# Editing a minibinder against the zinc transporter protein ZurA

The starting design is a 71-residue minibinder with three helices, and modeling finds no reliable way to seat it on its target. That target is ZurA, the ATP-binding protein of a zinc ABC transporter from Bacillota. All structures and binding effects here are computed, and none has been tested experimentally.

Target sequence: MSDIIVDIKNLNFSYDNNQVLKNINLKIYKGDYIGIIGSNGSAKSTLLKLMLGLLKPDSGEIKIFNKSINNFNSWHNIGYLSQQVRSFNSKFPATVEEVIGANLHSQMGFLKFLNKKHKKKIYEVLKIVDMEEYKDRLIGSLSGGQQQRVFIARLLISNPKIIFMDEPLVGVDIKSQGSFYRLMEKLNKEMGITLVMVTHDVGEISEKANKVACLNDGQIYFYDAKNFAKSKYLREIIENDMNKLGNYK

Starting design: MTSDEFFELVGDVVDEMLDRFPGIRPNDVNYVRFQRESEAFIRRKVPPEDITESEIDSAVIQALFEYMGLD

A model of the two together, with the target as the first chain:
């Protein structure tokens, strides 16, 4: 069995006639913690959408768990943390337990019928994210970082093998960012979950990930995170190149 | 779009897909069809000036995972 979870070969993609990804090659292995970095407009989210099958490439191949999109049926193995779900209204009428155990439809009406097995699993995932004491709190009363932990716990219910995160620290206070990275280390190193984080924050991801992929001018460049984190000069060059291309005039 | 609006939109998409595929287990629903139907529903429901293409894509992705998680 291959250790490759995501395999991208010679990928090209355009919006209309504007080519945004040029001959991308990327392999993500089981146990990887990879940061995909680049400036705004560097097509980071486009690459993420291609990996999740929302966009069809102009050419090339994308396989997840050694299957093309048309034959993919292992969705429970994949977690996705959207940037948009972290900022609930303070009066949103769902508890932490209800959000984790519920379907996000019909205003959480199905939450009222949780059996003992479901409640045990909810407690287990809350314990993984250090939120077990917040089970009965309204989710809207939590900080953005705490809300994010709750949604991570929700993802863990299905025992995913890989989690994709789209700018997960936007809107998260600095204190909670440190906690977030400690949780990512736990999920990756202790639980063996493969992590893919799309971010523009070069500094923190370079110290936490085992691989860093820089998306620049439609091309991808790989750095061993160890070498990347130790080389202030290399990080400055990469950040400067991203700023030049992202801030034309 | 605000986070509350996005969250409610995702729920609305999941509700619509449940109505559209009655009697079929969520994991048996064809992925490509789910994506197409969800996107079409969002475009009918939300004025184009109130949602970006990126937000549409994000809502479809989130709805897919929520829908498949019902199994």
């Amino acid at each position: 069995m291959s250790d490759i979870i995501v395999d991208i070969k010679n990928l090209n993609f355009s919006y209309d006639n504007n080519q945004v990804l040029k001959n991308i090659n990327l392999k993500i292995y089981k146990g990887d913690y990879i940061g995909i970095i680049g400036s705004n407009g560097s097509a980071k989210s486009t690459l993420l959408k291609l990996m999740l099958g929302l966009l069809k490439p102009d050419s090339g191949e994308i396989k997840i768990f050694n299957k093309s999109i048309n034959n993919f049926n292992s969705w429970h193995n994949i977690g996705y943390l959207s940037q948009q779900v972290r900022s609930f209204n303070s009066k949103f009428p769902a508890t932490v337990e209800e959000v984790i155990g519920a379907n996000l439809h019909s205003q959480m009406g199905f939450l009222k019928f949780l059996n003992k097995k479901h409640k045990k699993k909810i407690y287990e995932v809350l314990k993984i994210v250090d939120m077990e004491e917040y089970k009965d709190r309204l989710i809207g009363s939590l900080s953005g970082g705490q809300q994010q932990r709750v949604f991570i716990a929700r993802l863990l219910i299905s025992n995913p093998k890989i989690i994709f995160m789209d700018e997960p620290l936007v809107g998260v206070d600095i204190k909670s960012q440190g906690s977030f990275y400690r949780l990512m280390e736990k999920l990756n190193k202790e639980m063996g979950i493969t992590l893919v984080m799309v971010t523009h924050d070069v500094g923190e991801i370079s110290e936490k990930a085992n691989k860093v992929a820089c998306l620049n001018d439609g091309q991808i460049y790989f750095y061993d995170a160890k070498n990347f984190a130790k080389s202030k000069y290399l990080r400055e060059i990469i950040e400067n190149d991203m700023n030049k291309l992202g801030n034309y005039k | 779009m605000t986070s509350d609006e996005f969250f409610e939109l995702v729920g609305d998409v999941v509700d619509e897909m449940l109505d559209r595929f009655p009697g079929i287990r969520p994991n048996d629903v064809n992925y490509v069809r789910f994506q197409r139907e969800s996107e079409a529903f969002i475009r009918r429901k939300v004025p184009p000036e109130d949602i970006t293409e990126s937000e549409i894509d994000s809502a479809v992705i989130q709805a897919l995972f929520e829908y498949m998680g019902l199994d």

Each candidate is built on the best design so far, called the baseline, and compared with it. Edited residues belong to the binder, and the residues they touch belong to the target.

## 1. Positions 4 and 66

This candidate puts serine in place of Asp4 in helix 1 and lysine in place of Glu66 in helix 3. With the binder unseated, neither original residue has a known partner. In this variant, predicted recognition of the target is poorer than in the baseline. It also lacks a dependable pose, so contacts cannot explain the drop, and both edits are discarded.

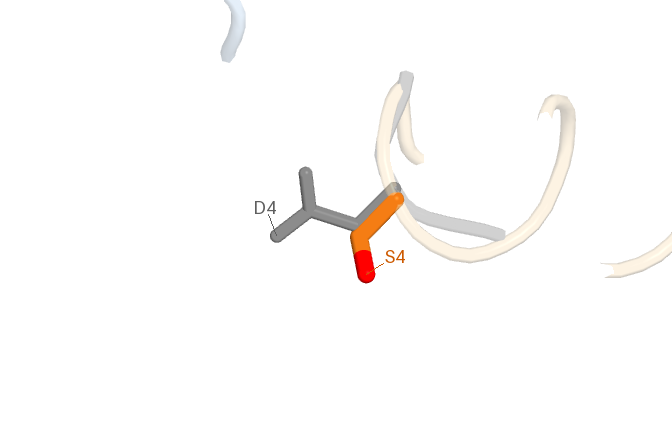
Serine in place of Asp4, with no target residue near enough to draw; close-ups show old side chains gray, new ones orange and target residues blue. Here and below, any dashes link polar atoms that lie close in one sampled model; only those that persist from model to model count as bonds in the text.

## 2. Position 2

The edit is serine in place of Thr2, just ahead of helix 1, where no contacts can yet be assigned. The prediction is that binding is sharply up. The binder now settles into a pose, with Ser2 grazing Ser87. So light a touch hardly explains the gain, though losing a methyl group may help the start of the helix fit. This candidate becomes the baseline.

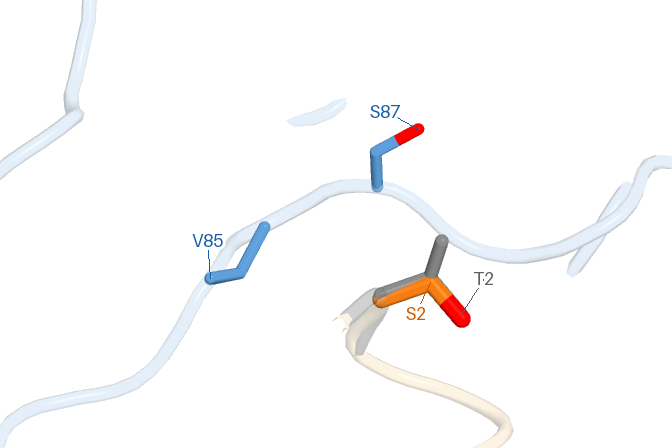
Serine in place of Thr2, near target Val85 and Ser87.

## 3. Position 35

Helix 2 receives tyrosine in place of Gln35, which has no consistent partner on the target. This form is predicted to perform far worse than the baseline. It loses its defined pose, leaving no contacts to explain why the ring fares badly in this setting. The edit is dropped.

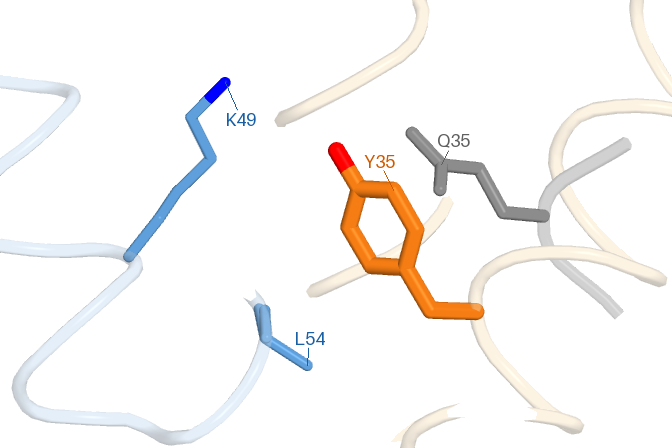
Tyrosine in place of Gln35, with target Lys49 and Leu54.

## 4. Position 64

Helix 3 takes phenylalanine in place of Leu64, which only brushes Leu54. The target is expected to find this candidate a looser partner. The pose shifts: Phe64 rests against Trp75, binder Phe65 meets Leu52 and Trp75, and binder Asp57 reaches Lys49. Meanwhile, binder Ser3 leaves Arg86 and binder Asp4 leaves Phe92. In this background, the gains along helix 3 apparently fail to repay the losses along helix 1. The baseline stands.

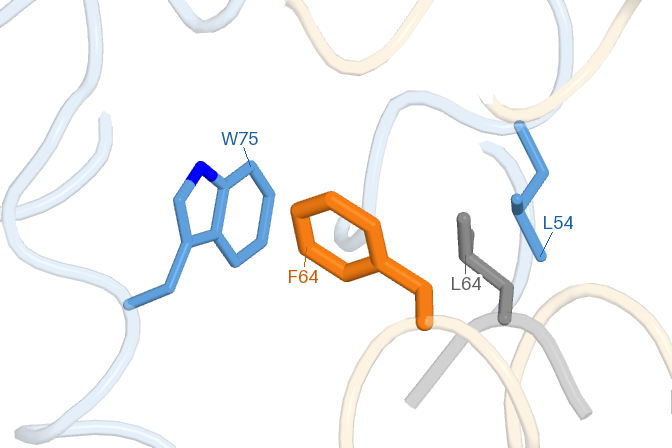
Phenylalanine in place of Leu64, beside target Leu54 and Trp75.

## 5. Position 31

The edit is asparagine in place of Tyr31, a helix 2 residue lying against Leu54. Modeling estimates that it greatly diminishes binding. No trustworthy pose remains, perhaps because the ring's cover over Leu54 is removed with nothing to replace it. The baseline is unchanged.

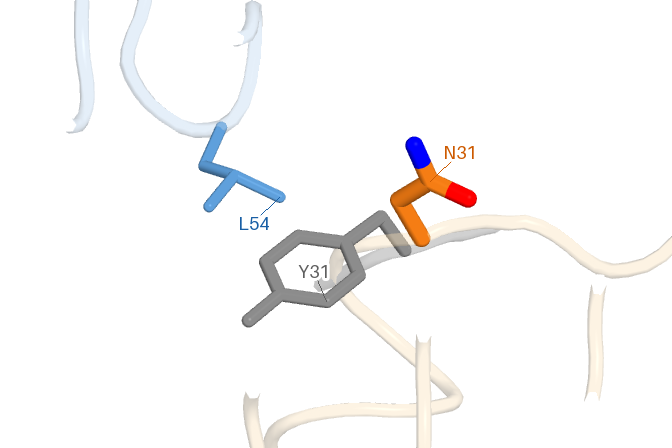
Asparagine in place of Tyr31, laid onto the baseline pose beside target Leu54.

## 6. Positions 31 and 35

This candidate combines asparagine in place of Tyr31 with tyrosine in place of Gln35. In the baseline, Tyr31 lies on Leu54 and Gln35 has no regular partner. Predicted recognition of the target is greatly improved.

Asn31 hydrogen-bonds to the Leu52 backbone and nestles against Gly53, Leu54 and Trp75. Tyr35 hydrogen-bonds to Lys49 and covers Lys49, Leu54 and Leu55. Binder Phe7 gains Val85 and binder Val32 gains Leu55, while some helix 1 packing is lost.

Each edit alone is predicted to be harmful, so the benefit belongs to the pair. A plausible reading is that this patch suits one aromatic ring, best supplied from position 35, with a small polar neighbor reaching the target backbone. Both edits enter the baseline.

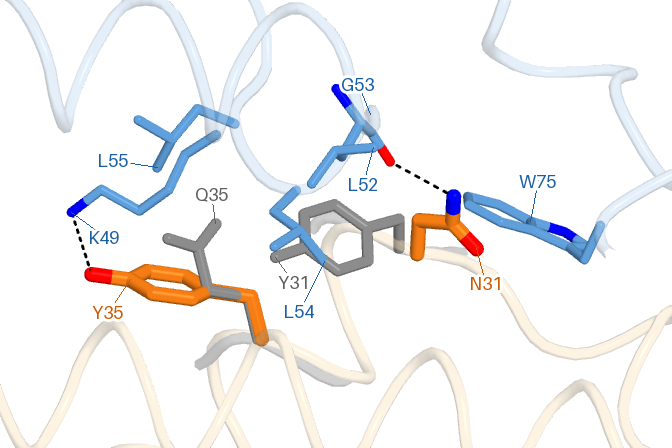
Asparagine in place of Tyr31 and tyrosine in place of Gln35, among target Lys49, Leu52, Leu54, Leu55 and Trp75.

## 7. Position 70

The end of helix 3 receives tyrosine in place of Leu70, which leans on His105. The computed call is that binding is steeply down. Tyr70 gives up His105 and only skims Asn103 and Arg154, suggesting that the longer, stiffer ring cannot settle where leucine does. Leucine stays.

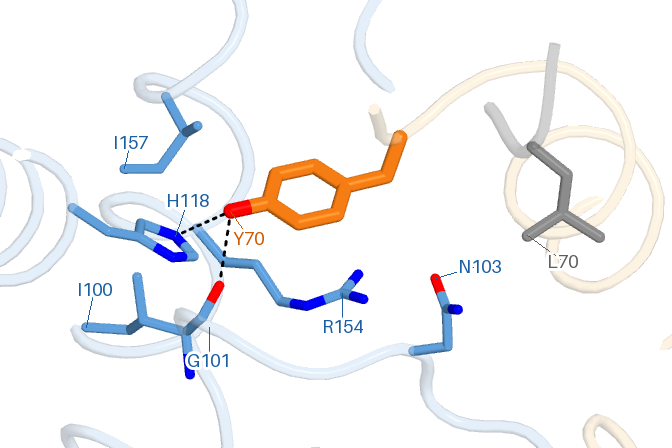
Tyrosine in place of Leu70, near target Asn103 and Arg154.

## 8. Position 64

Phenylalanine in place of Leu64 is tried on the current baseline, where the leucine contacts Leu54 and Trp75. This form is predicted to perform better than the baseline. Phe64 keeps both partners, binder Ile61 gains Lys49, and binder Ser3 loses its packing with Val85.

Unlike in candidate 4, position 64 already faces Trp75, so the ring can probably fill this hydrophobic patch without displacing the binder. The edit is carried forward.

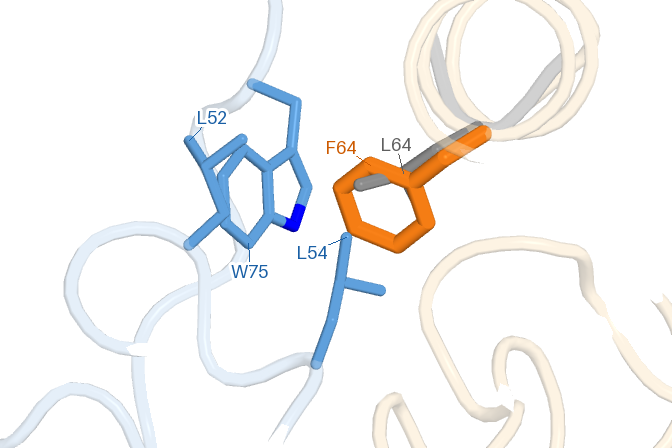
Phenylalanine in place of Leu64, with target Leu52, Leu54 and Trp75.

## 9. Positions 18 and 57

The edits are methionine in place of Leu18 in helix 1 and glutamate in place of Asp57 in helix 3. Leu18 grazes His105, while Asp57 hydrogen-bonds to Ser45 and forms a salt bridge with Lys49. The target is expected to find this a much looser partner.

Both new residues keep those contacts, but binder Phe6 loses Ser82 and binder Asn27 loses its hydrogen bond to the Asn73 backbone. The longer acid might nudge the binder out of position, though the two effects cannot be separated. Neither edit is kept.

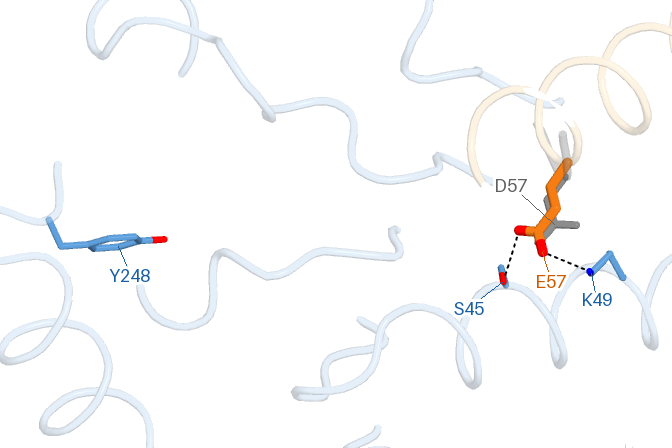
Glutamate in place of Asp57, with target Ser45, Lys49 and Tyr248.

## 10. Position 2

The edit is tyrosine in place of Ser2, which lightly touches Ser87. Modeling estimates essentially no change in binding. Tyr2 makes the same glancing contact, so the position seems to have room for bulk, and size alone cannot explain serine's earlier advantage over threonine. Serine remains.

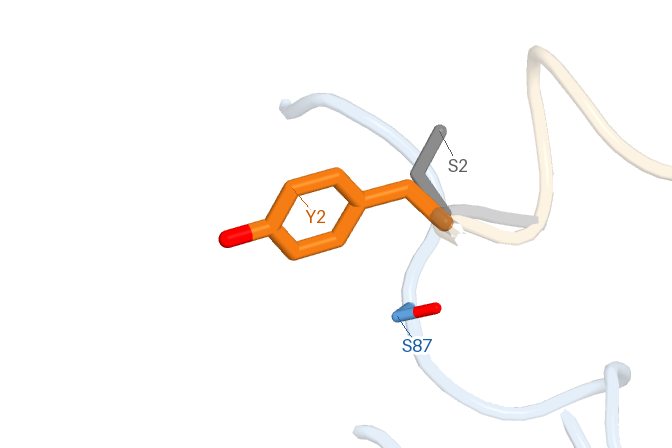
Tyrosine in place of Ser2, beside target Ser87.

## 11. Position 61

Helix 3 takes alanine in place of Ile61, which fits against Leu48, Lys49 and Tyr80. Predicted recognition of the target is far poorer than in the baseline. The binder no longer docks convincingly, probably because a methyl group cannot fill the hydrophobic space that isoleucine occupies. Ile61 is retained.

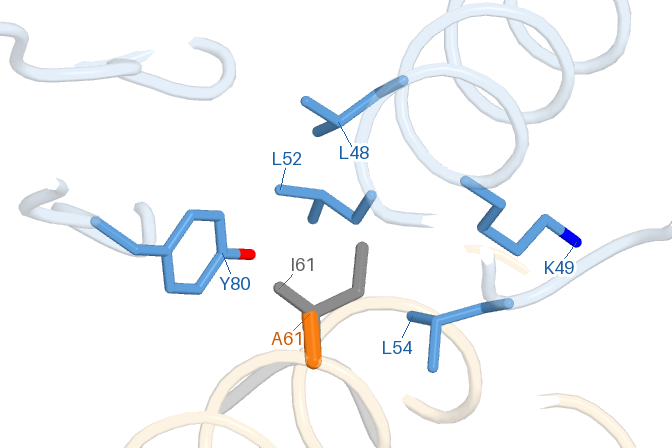
Alanine in place of Ile61, laid onto the baseline pose among target Leu48, Lys49 and Tyr80.

## 12. Position 57

The edit is alanine in place of Asp57, the acid that engages Ser45 and Lys49. The prediction is that binding is sharply down. Ala57 still touches Lys49 but forms neither the hydrogen bond nor the salt bridge. The pose shifts, and binder Ser3 loses hydrogen bonds to the backbone of Gln84, Arg86 and Ser87, although binder Asp71 pairs with Arg154. Aspartate appears to hold the whole binder in register, and it stays.

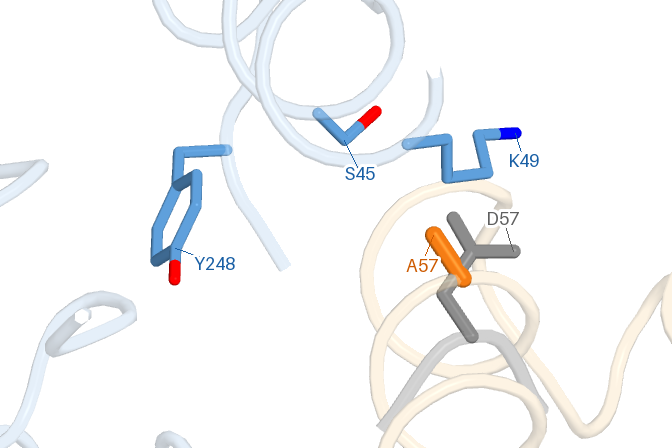
Alanine in place of Asp57, with target Ser45, Lys49 and Tyr248.

## 13. Positions 12 and 68

This candidate has asparagine in place of Asp12 in helix 1 and phenylalanine in place of Met68 in helix 3. Asp12 brushes Gln107, and Met68 rests on Trp75. The form is predicted to perform far worse than the baseline.

Neither new residue holds a lasting contact. Binder Pro26 meets Trp75, but binder Phe65 loses it and binder Gln62 loses Tyr80. A rigid ring may fit less well here than flexible methionine, although neither edit is tested alone. Both are discarded.

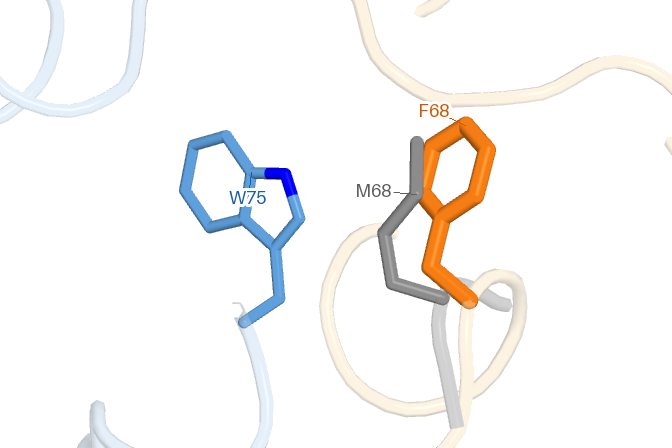
Phenylalanine in place of Met68, near target Trp75.

## 14. Position 15

Helix 1 receives asparagine in place of Asp15, which lies against His105 and hydrogen-bonds to it. The target is expected to find this a roughly unchanged partner. Asn15 keeps the packing without the hydrogen bond, which implies that neither the bond nor the charge contributes much. The baseline keeps Asp15.

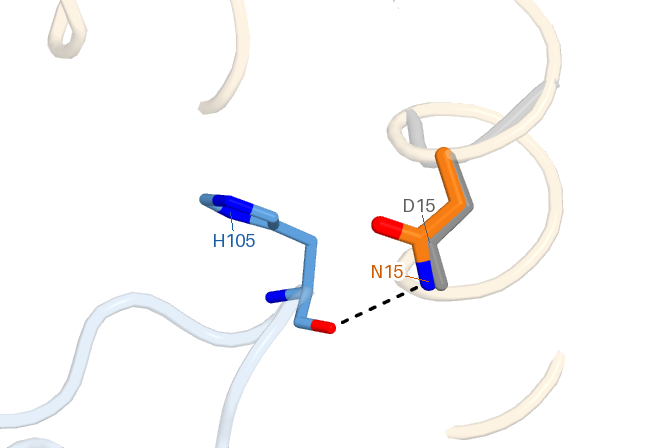
Asparagine in place of Asp15, beside target His105.

## 15. Positions 65 and 66

Helix 3 takes leucine in place of Phe65 and glutamine in place of Glu66. Phe65 spans Leu52, Trp75, Ile78 and Tyr80, while Glu66 touches Leu104 and forms a salt bridge with Arg154. Modeling estimates that the pair greatly diminishes binding.

Leu65 reaches only Ile78 and Tyr80, and neutral Gln66 merely skims Asn103 and Arg154. The emptier hydrophobic patch, the missing salt bridge or both could be responsible. Neither edit is kept.

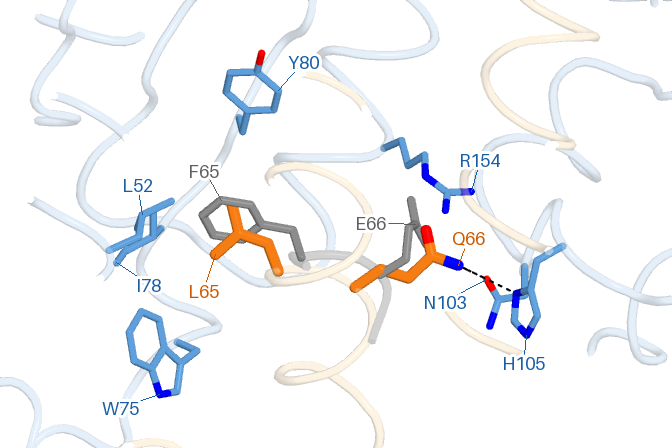
Leucine in place of Phe65 and glutamine in place of Glu66, with target Leu52, Trp75, Ile78, Tyr80 and Arg154.

## 16. Position 8

The edit is valine in place of Glu8, a helix 1 residue in faint contact with Gln107. Predicted recognition of the target is about equal to that of the baseline. Val8 has no regular partner, suggesting that this position is peripheral. The baseline stands.

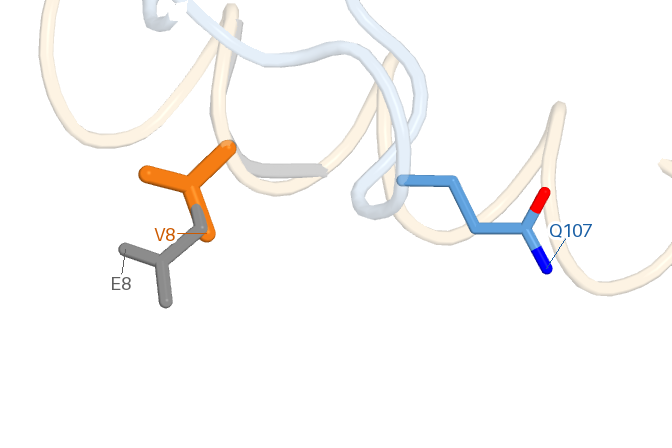
Valine in place of Glu8, near target Gln107.

## 17. Position 4

Helix 1 takes glutamate in place of Asp4, which sits against Phe88, Asn89 and Phe92 and hydrogen-bonds to the Asn89 backbone. The computed call is that binding is flat. Glu4 reproduces all these contacts, so this loop seems to accommodate an acid of either length. Aspartate remains.

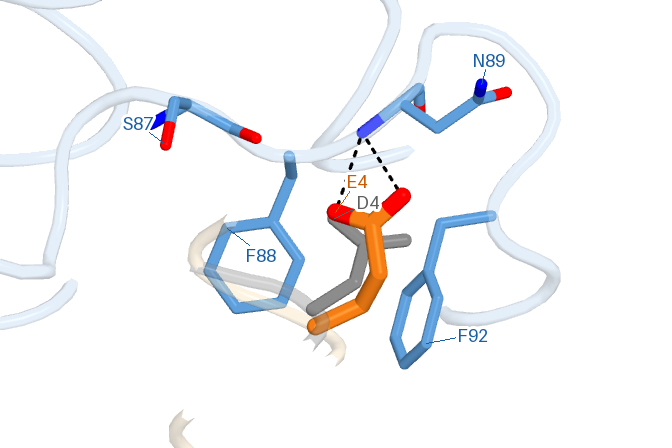
Glutamate in place of Asp4, with target Ser87, Phe88, Asn89 and Phe92.

## 18. Position 64

The edit is glycine in place of Phe64, whose ring lies against Leu54 and Trp75. This form is predicted to perform far worse than the baseline. Gly64 holds no contact, and although binder Ile61 picks up Leu54, binder Asp15, Asn31 and Asp57 lose their hydrogen bonds to the target. Glycine likely leaves a cavity and may also loosen helix 3. Phe64 stays.

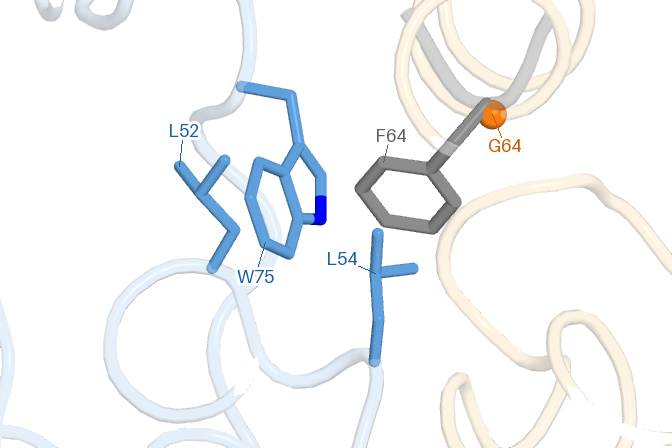
Glycine in place of Phe64, with target Leu52, Leu54 and Trp75.

## The final design

The best design overall is candidate 8, which carries serine in place of Thr2, asparagine in place of Tyr31, tyrosine in place of Gln35 and phenylalanine in place of Leu64. Its interface is modeled with confidence, and its predicted binding is far better than that of the starting design.

Final sequence: MSSDEFFELVGDVVDEMLDRFPGIRPNDVNNVRFYRESEAFIRRKVPPEDITESEIDSAVIQAFFEYMGLD

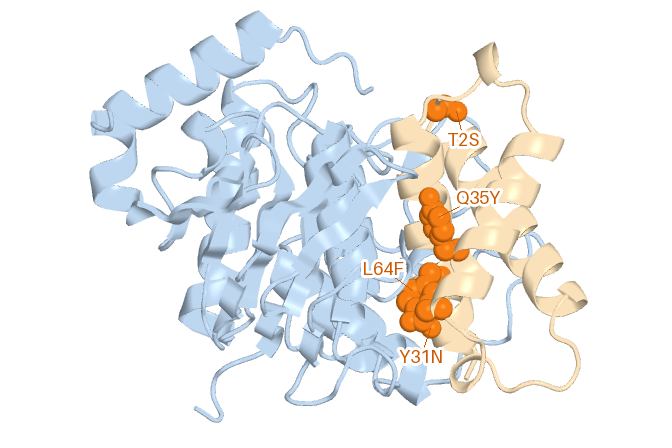
The final complex, with the target pale blue, the binder pale orange and side chains that differ from the start as orange spheres.

## What ZurA wants from a binder

The predictions favor a well-filled hydrophobic face on helix 3. Binder Ile61, Phe64, Phe65 and Met68 together cover the target's Leu48, Leu52, Leu54, Trp75, Ile78 and Tyr80, while binder Leu70 meets His105. Acids flank this face: binder Asp57 engages Ser45 and Lys49, and binder Glu66 pairs with Arg154. Support for the residues at 65, 66 and 68 comes from their contacts and from paired edits only.

On helix 2, the predictions favor small, polar Asn31 together with aromatic Tyr35, the setting in which Phe64 also helps. On helix 1, binder Ser3 and an acid at position 4 hydrogen-bond to the target backbone between Gln84 and Asn89, and binder Phe7 supplies hydrophobic packing. Serine or tyrosine suits position 2, and positions 8 and 15 tolerate the edits tried.

The modeled results argue against stripping the side chain at 61 or 64, removing the acid at 57, putting tyrosine at 70, or making either helix 2 edit without the other.